Engineer: The target is a lipoyl-binding domain-containing protein from Brevibacillus.

Target sequence: MPIAVKVPKLGSSVKSGVLVRWLKEVGSFVAEGEAIAEIETEKITLDVEAPATGMIMIHYVSEEEIFSLDAVIALIEAV

Starting nanobody: QVQLVESGGGLVQAGGSLRLSCAASGRTDLIAVTGWFRQAPGKERESVAAIRRFGSRTHYADSVKGRFTISRDNSKNTVYLQMNSLKPEDTAVYYCAAAGRMSGLGPEAYDYWGQGTQVTVSS

In silico complex, binder last:
């Protein structure tokens, strides 16, 4: 079952972020709650956690790339 | 579509200071990094400084370290270059450039360019 990975809502004034690095590569198996990406916004830096246990199938955002915080950044095939 | 407009260039005596501004408009949500470049007559365009849109990471060319400071004001979509202790060899057209990803330091890594502002440092 494909599960979308999104950044948690950070408040109404924060719209964009930059993906600093992927902590887990495509093809990696991850557990729910495991940190998989580090992002930086105007206000804070945070880790994005896997929303489900499974395999990372796709990274939609490249490292050092700006993206909308409303965007899906990765896809996990959940077990 | 990102538009960049430079301002603040001019004629200044050696040892003087200028502050350049780069105002971004349009799809400014596409900008992850902004850089300053310069090109003197007969020379290749060279990187001067770069700043990421978020965080504190900056880059400076060795020739300007300690004299130039890059900064940003995201509320105004504007990046600044404070140029102190100017030398005649700083004379060039200065260009603002932006990219949606910091993939390198050279001009080939940048997607959007301003039209340039002339800086002339007299001895």
């Amino acid at each position: 079952m494909p599960i979308a990975v999104k950044v948690p809502k950070l408040g109404s004034s924060v719209k964009s972020g930059v993906l600093v690095r992927w902590l887990k590569e495509v093809g990696s198996f991850v557990a729910e709650g495991e940190a998989i990406a580090e992002i930086e916004t105007e206000k804070i830096t945070l880790d994005v956690e896997a929303p489900a246990t499974g395999m990372i199938m796709i990274h939609y955002v490249s490292e050092e790339e700006i993206f909308s915080l409303d965007a899906v950044i990765a896809l996990i095939e959940a077990v | 579509q990102v538009q960049l407009v430079e301002s603040g260039g001019g004629l200044v005596q050696a040892g003087g200071s200028l502050r350049l501004s780069c105002a971004a408009s349009g799809r400014t949500d596409l900008i992850a990094v902004t850089g300053w470049f310069r090109q003197a007559p007969g020379k290749e365009r060279e990187s001067v400084a770069a700043i990421r849109r978020f965080g504190s990471r900056t880059h400076y060319a060795d020739s300007v370290k300690g004299r130039f400071t890059i900064s940003r004001d995201n509320s105004k979509n504007t990046v600044y270059l404070q140029m102190n202790s100017l030398k005649p060899e700083d004379t060039a057209v200065y260009y603002c450039a932006a990219a949606g990803r910091m993939s390198g330091l050279g001009p080939e890594a940048y997607d959007y360019w301003g039209q340039g502002t002339q800086v002339t440092v007299s001895s």

Analyst: All structures and outcomes here are computed, with each effect judged by comparing predicted interfaces, and none is measured.

Engineer: Numbering sequentially along each chain, what does p.Leu30Ile do in the nanobody's CDR1?

Analyst: It ranks lower than the starting design, which remains the reference. The mutation moves a branch closer to the backbone, but neither design has a reliable pose, so contacts cannot explain the difference.

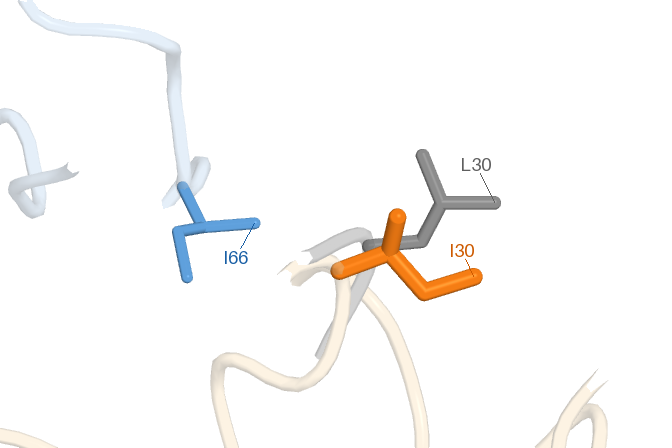
The p.Leu30Ile site near target Ile66, with the old side chain gray, the new one orange and target residues blue. Only one of the repeated predictions is pictured each time, with dashes for its possible hydrogen bonds; the text follows the consensus of the predictions, so the two can differ.

Engineer: What about p.Arg53Val in CDR2?

Analyst: The modelled interface improves, and this variant becomes the reference. A credible pose now appears, with Val53 grazing the target's Val18 and Ile66. A compact nonpolar residue probably suits these hydrophobic strand residues better than a long, charged arginine.

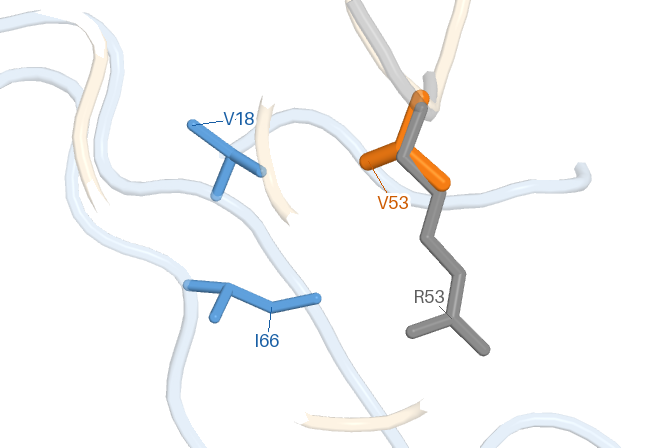
A close-up of p.Arg53Val with target Val18 and Ile66.

Engineer: With Val53 in place, how does p.Ala32Leu fare in CDR1?

Analyst: It is predicted to weaken binding greatly. Ala32 rests against target Ile66, whereas with leucine the pose becomes uncertain. The space probably fits a methyl group and little more.

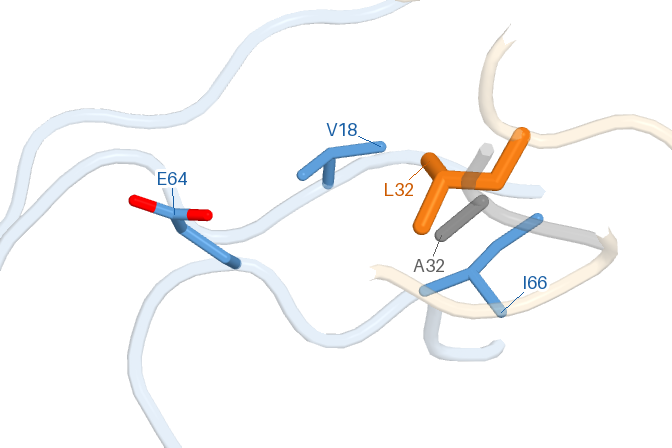
The p.Ala32Leu site beside target Val18, Glu64 and Ile66.

Engineer: And p.Arg52Pro + p.Gly100Arg, in CDR2 and CDR3?

Analyst: The pair ranks far lower, with no dependable pose. In the reference, Arg52 forms a salt bridge with target Glu64, and Gly100 makes a backbone-to-backbone hydrogen bond with target Ile66. Proline removes the charge, and arginine could crowd the backbone pairing, but their effects cannot be separated here.

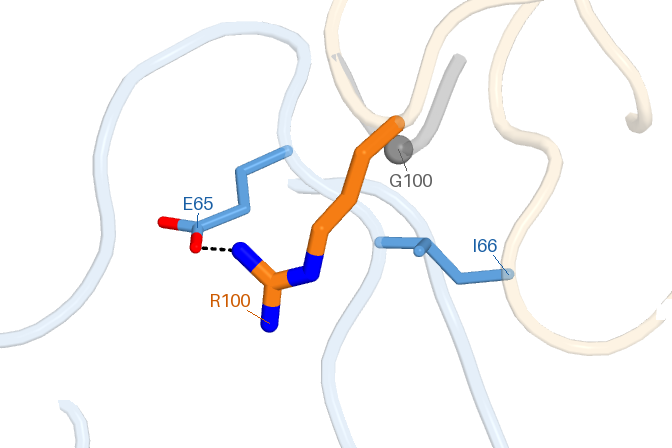
The p.Gly100Arg mutation with target Glu65 and Ile66.

Engineer: What comes of p.Asp29Tyr + p.Leu30Phe in CDR1?

Analyst: The modelled interface deteriorates sharply. Asp29 lightly touches target Ser16 and Ile66, and Leu30 just reaches the same isoleucine. With both aromatics, the nanobody has no convincing placement. Either ring, or both, may be too bulky for this edge of the site.

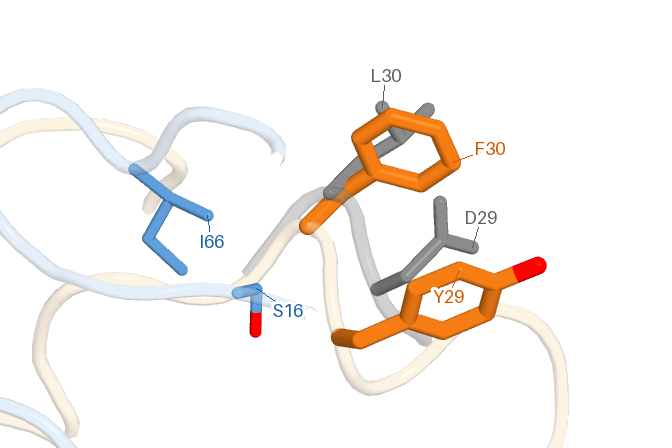
A view of p.Asp29Tyr + p.Leu30Phe with target Ser16 and Ile66.

Engineer: How does p.Gly100His compare?

Analyst: It ranks lower. His100 keeps glycine's backbone hydrogen bond to target Ile66, so the contacts leave the drop unexplained. Glycine's small size or flexibility may help where the two backbones meet.

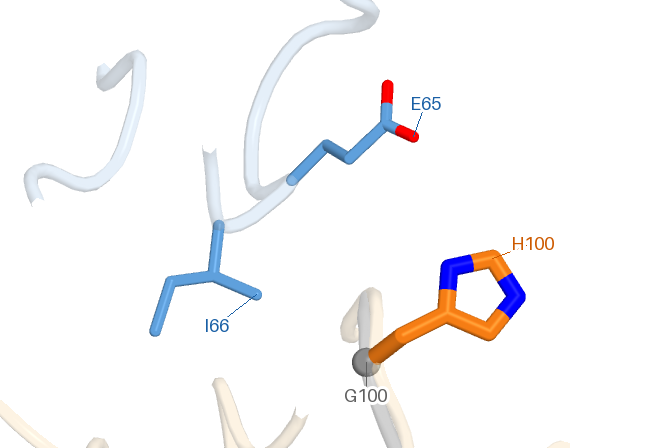
The p.Gly100His site beside target Serine-free strand residues Glu65 and Ile66.

Engineer: What does p.Leu30Tyr do?

Analyst: Predicted binding weakens markedly. Leucine's light contact with target Ile66 gives way to an unresolved pose. Since isoleucine also ranks lower here, leucine's particular shape may matter as well as its size.

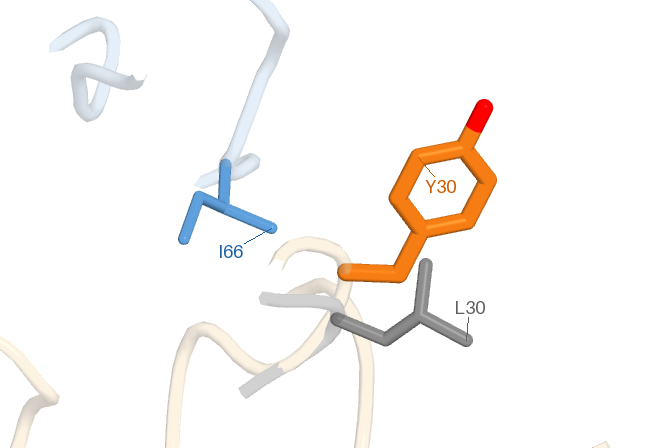
A close-up of p.Leu30Tyr with target Ile66.

Engineer: And p.Phe54Tyr in CDR2?

Analyst: That variant ranks much lower and has no trustworthy pose. Phe54 lies across the target's Ser16, Gly17, Val18, Glu40, Thr41 and Glu42, a patch spanning strands and a loop. Tyrosine adds only a hydroxyl, which may find neither room nor a hydrogen-bond partner there.

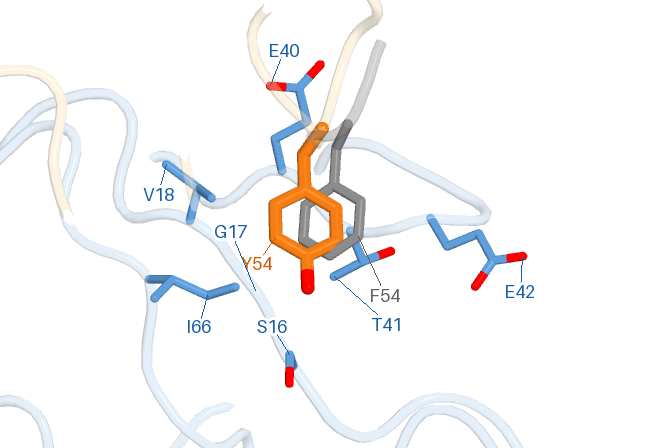
The p.Phe54Tyr variant laid onto the reference pose, with target Ser16, Gly17, Val18, Glu40, Thr41, Glu42 and Ile66.

Engineer: What happens with p.Met102Phe in CDR3?

Analyst: The modelled interface deteriorates. Both residues make a backbone-to-backbone hydrogen bond with target Glu64, and the ring adds no steady contact. Why it does worse than methionine is unclear.

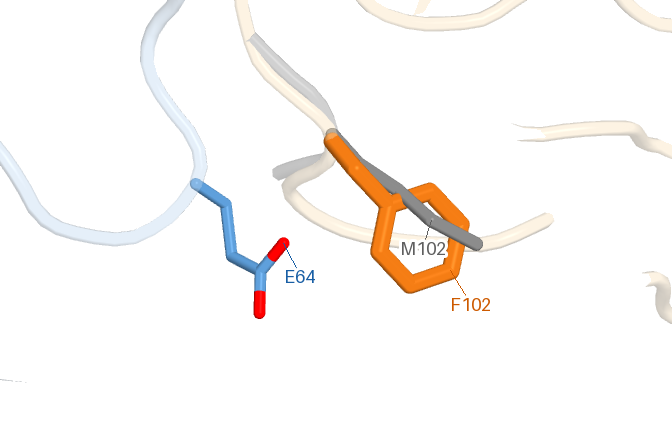
The p.Met102Phe mutation beside target Glu64.

Engineer: What about p.Val53Ile?

Analyst: It is predicted to weaken binding substantially. Valine only brushes target Val18 and Ile66, yet one extra carbon leaves the pose in doubt. Taken with the arginine result, this suggests that position 53 needs to stay compact.

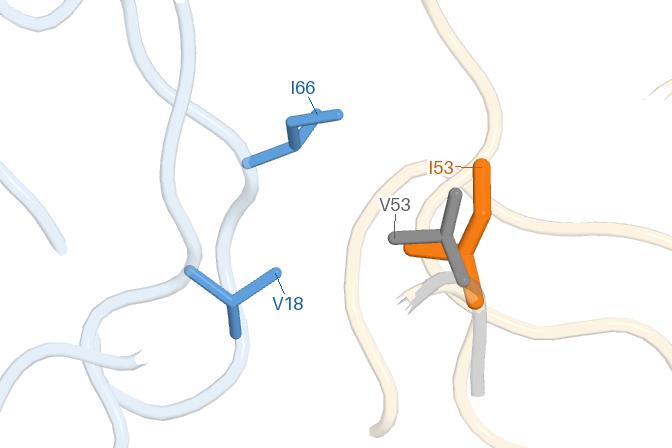
A view of p.Val53Ile with target Val18 and Ile66.

Engineer: How does p.Arg101Asn fare in CDR3?

Analyst: It ranks far below the reference. Arg101 lies against target Ser62, Glu64 and Glu65 and hydrogen-bonds to the backbone of target Glu63, while the asparagine variant has no settled pose. A short, neutral side chain probably lacks the reach and charge that suit this acidic stretch.

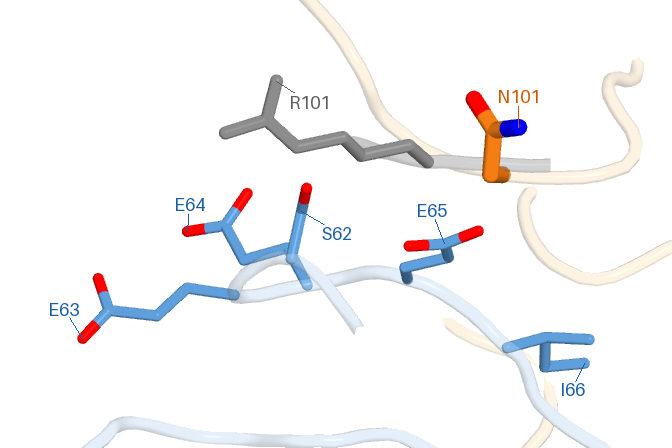
The p.Arg101Asn site with target Ser62, Glu63, Glu64, Glu65 and Ile66.

Engineer: And p.Phe54His?

Analyst: The modelled interface deteriorates severely, and no reliable pose remains. Histidine is aromatic but smaller and more polar, so it may cover the patch around target Gly17 and Val18 poorly. Together with tyrosine, it suggests that a ring alone is not enough.

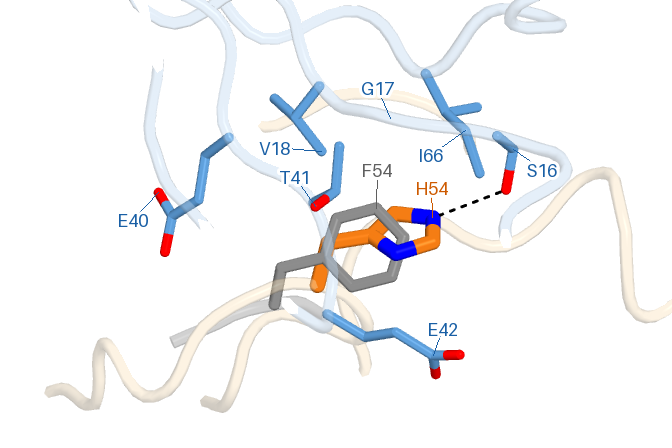
A close-up of p.Phe54His with target Ser16, Gly17, Val18, Glu40, Thr41, Glu42 and Ile66.

Engineer: What does p.Met102Trp do?

Analyst: It is predicted to strengthen binding greatly and becomes the reference. Trp102 keeps the backbone hydrogen bond to target Glu64 and also packs against that residue. Elsewhere, the nanobody's Ser56 gains a hydrogen bond to target Glu40. The broad indole may cover the glutamate in a way that neither methionine nor phenylalanine manages.

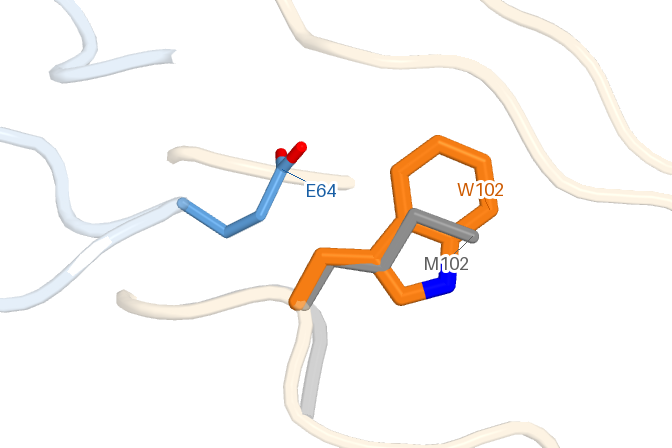
The p.Met102Trp mutation beside target Glu64.

Engineer: With Trp102 carried forward, what about p.Ile31Val + p.Phe54Leu, in CDR1 and CDR2?

Analyst: This pair ranks much lower. Val31 grazes target Ile66 just as isoleucine does. Leu54 still meets target Gly17, Val18, Thr41 and Glu42 but misses Ser16 and Glu40, and the nanobody's Ser56 loses its bond to that glutamate. Reduced coverage at position 54 is a plausible cause, though neither mutation is isolated.

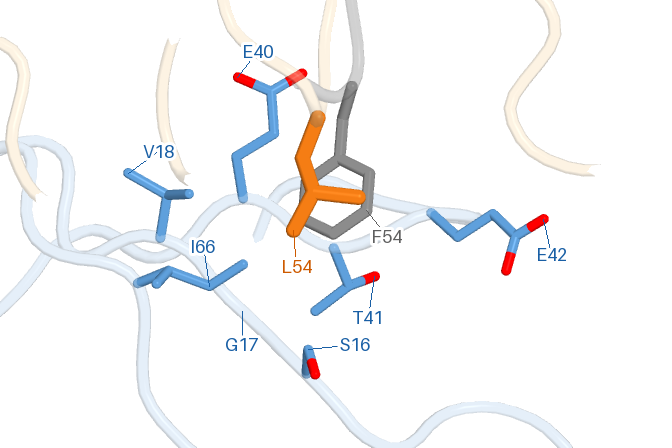
The p.Phe54Leu mutation with target Ser16, Gly17, Val18, Glu40, Thr41, Glu42 and Ile66.

Engineer: How does p.Trp102Gly compare?

Analyst: Predicted binding weakens drastically, and the pose is no longer dependable. Glycine could in principle keep the backbone bond to target Glu64, but it has no side chain to pack there and may loosen CDR3.

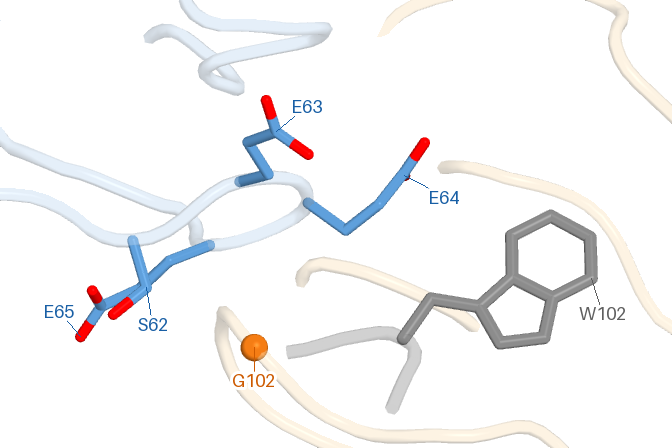
The p.Trp102Gly variant laid onto the reference pose, with target Ser62, Glu63, Glu64 and Glu65.

Engineer: And p.Trp102Asn?

Analyst: It ranks far lower, without a convincing pose. A small polar amide presumably cannot replace the indole's broad contact with target Glu64.

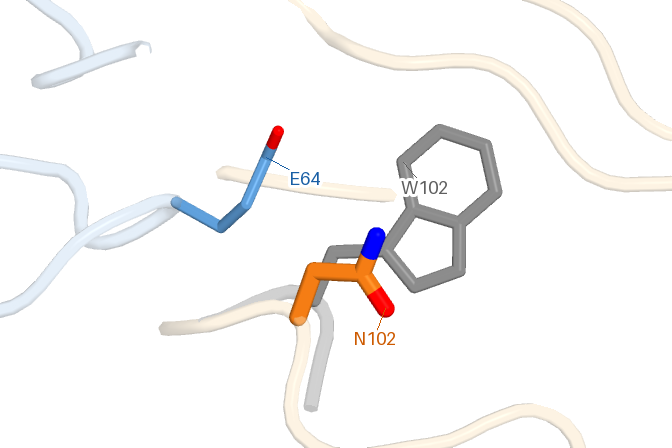
The p.Trp102Asn variant laid onto the reference pose, beside target Glu64.

Engineer: What comes of p.Ser56Asp + p.Leu105Thr, in CDR2 and CDR3?

Analyst: The modelled interface improves, and both mutations join the reference. Asp56 gives up serine's hydrogen bond to target Glu40 and makes no steady contact, while position 105 has none before or after. The nanobody's Arg57, however, now packs against target Glu64. The benefit may be indirect, through loop positioning, and cannot be assigned to either mutation.

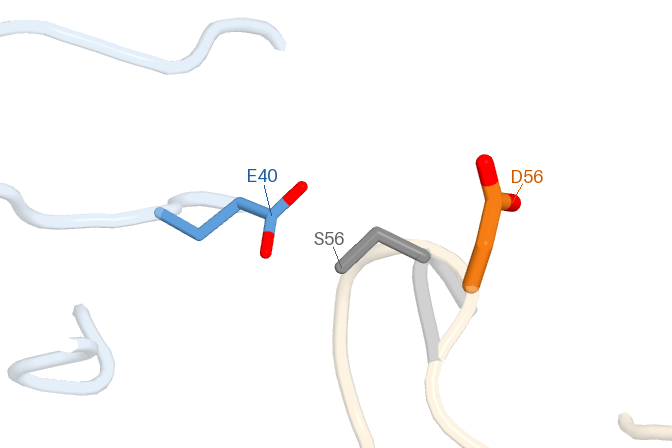
A view of p.Ser56Asp with target Glu40.

Engineer: On that background, what about p.Asp29Glu + p.Phe54Ile?

Analyst: The combination is predicted to weaken binding considerably, and its pose is uncertain. Glutamate lengthens a side chain that lightly touches target Ser16 and Ile66, while isoleucine replaces the flat ring lying across target Gly17, Val18 and their neighbors. Losing the ring would fit the other results at position 54, but Glu29 may contribute.

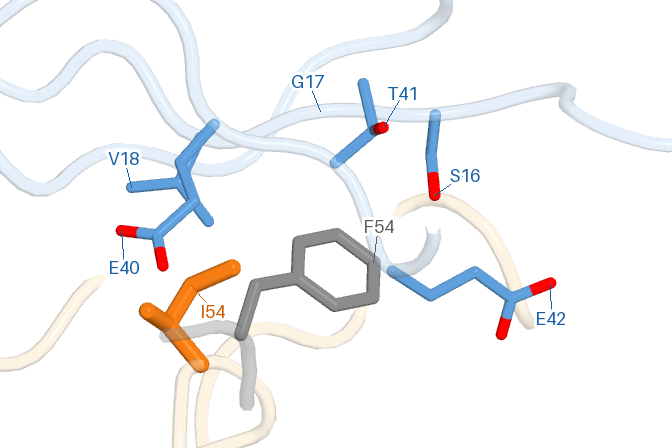
The p.Phe54Ile mutation with target Ser16, Gly17, Val18, Glu40, Thr41 and Glu42.

Engineer: What does p.Arg52Ser do?

Analyst: It ranks far lower. In the current reference, Arg52 packs against target Val18 and forms salt bridges with target Glu40 and Glu64, whereas serine makes no lasting contact. The nanobody's Arg57 also loses its packing on that Glu64, and its Asp56 ends up near the like-charged target Glu40. Arg52 therefore seems both to anchor CDR2 and to offset the negative charge gathered there.

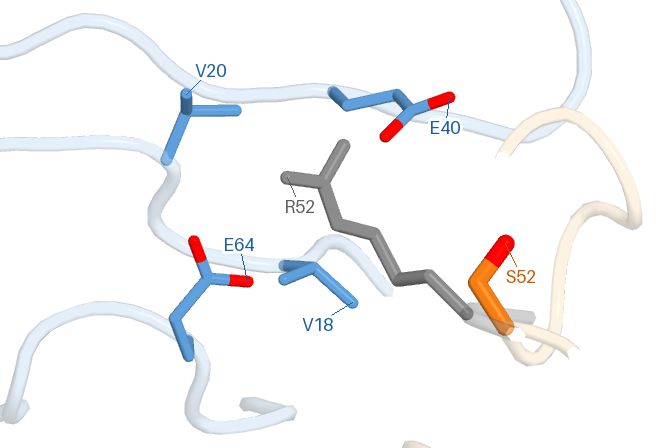
A close-up of p.Arg52Ser with target Val18, Val20, Glu40 and Glu64.

Engineer: Which design comes out best overall?

Analyst: The one carrying p.Arg53Val + p.Ser56Asp + p.Met102Trp + p.Leu105Thr. It ranks far above the starting nanobody and has a confidently predicted interface.

Final sequence: QVQLVESGGGLVQAGGSLRLSCAASGRTDLIAVTGWFRQAPGKERESVAAIRVFGDRTHYADSVKGRFTISRDNSKNTVYLQMNSLKPEDTAVYYCAAAGRWSGTGPEAYDYWGQGTQVTVSS

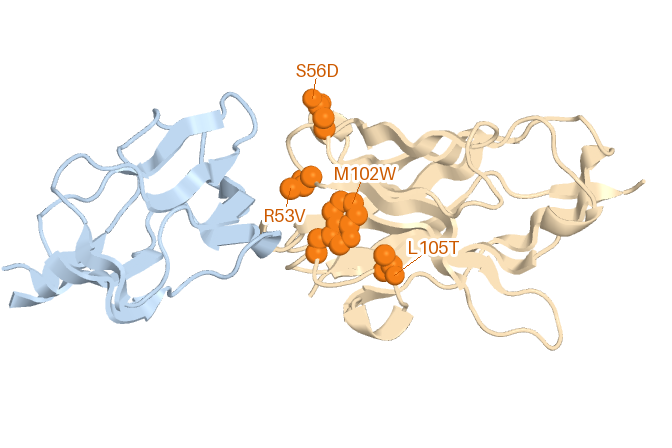
The final complex, with the target pale blue, the nanobody pale orange and the side chains that differ from the start as orange spheres.

Engineer: So what does this target want from a binder?

Analyst: The predictions favor long, positive side chains facing its glutamates. Arg52 bridges target Glu40 and Glu64, Arg101 lies along target Ser62 to Glu65, and Arg57 adds packing and a salt bridge at target Glu64. They also favor backbone pairing with the target's strand, through Gly100 to target Ile66 and Trp102 to target Glu64, with tryptophan's large ring adding packing.

Phenylalanine is the preferred residue at binder position 54, covering target Ser16 to Val18 and Glu40 to Glu42. Compact Ala32 and Val53 suit the space beside target Ile66. Framework Asn74 hydrogen-bonds to target Glu42, though no variant tests its importance.

The predictions argue against extra bulk at binder positions 30, 32, 53 and 100, short neutral residues at 52 and 101, polar rings at 54, and smaller side chains in place of Trp102.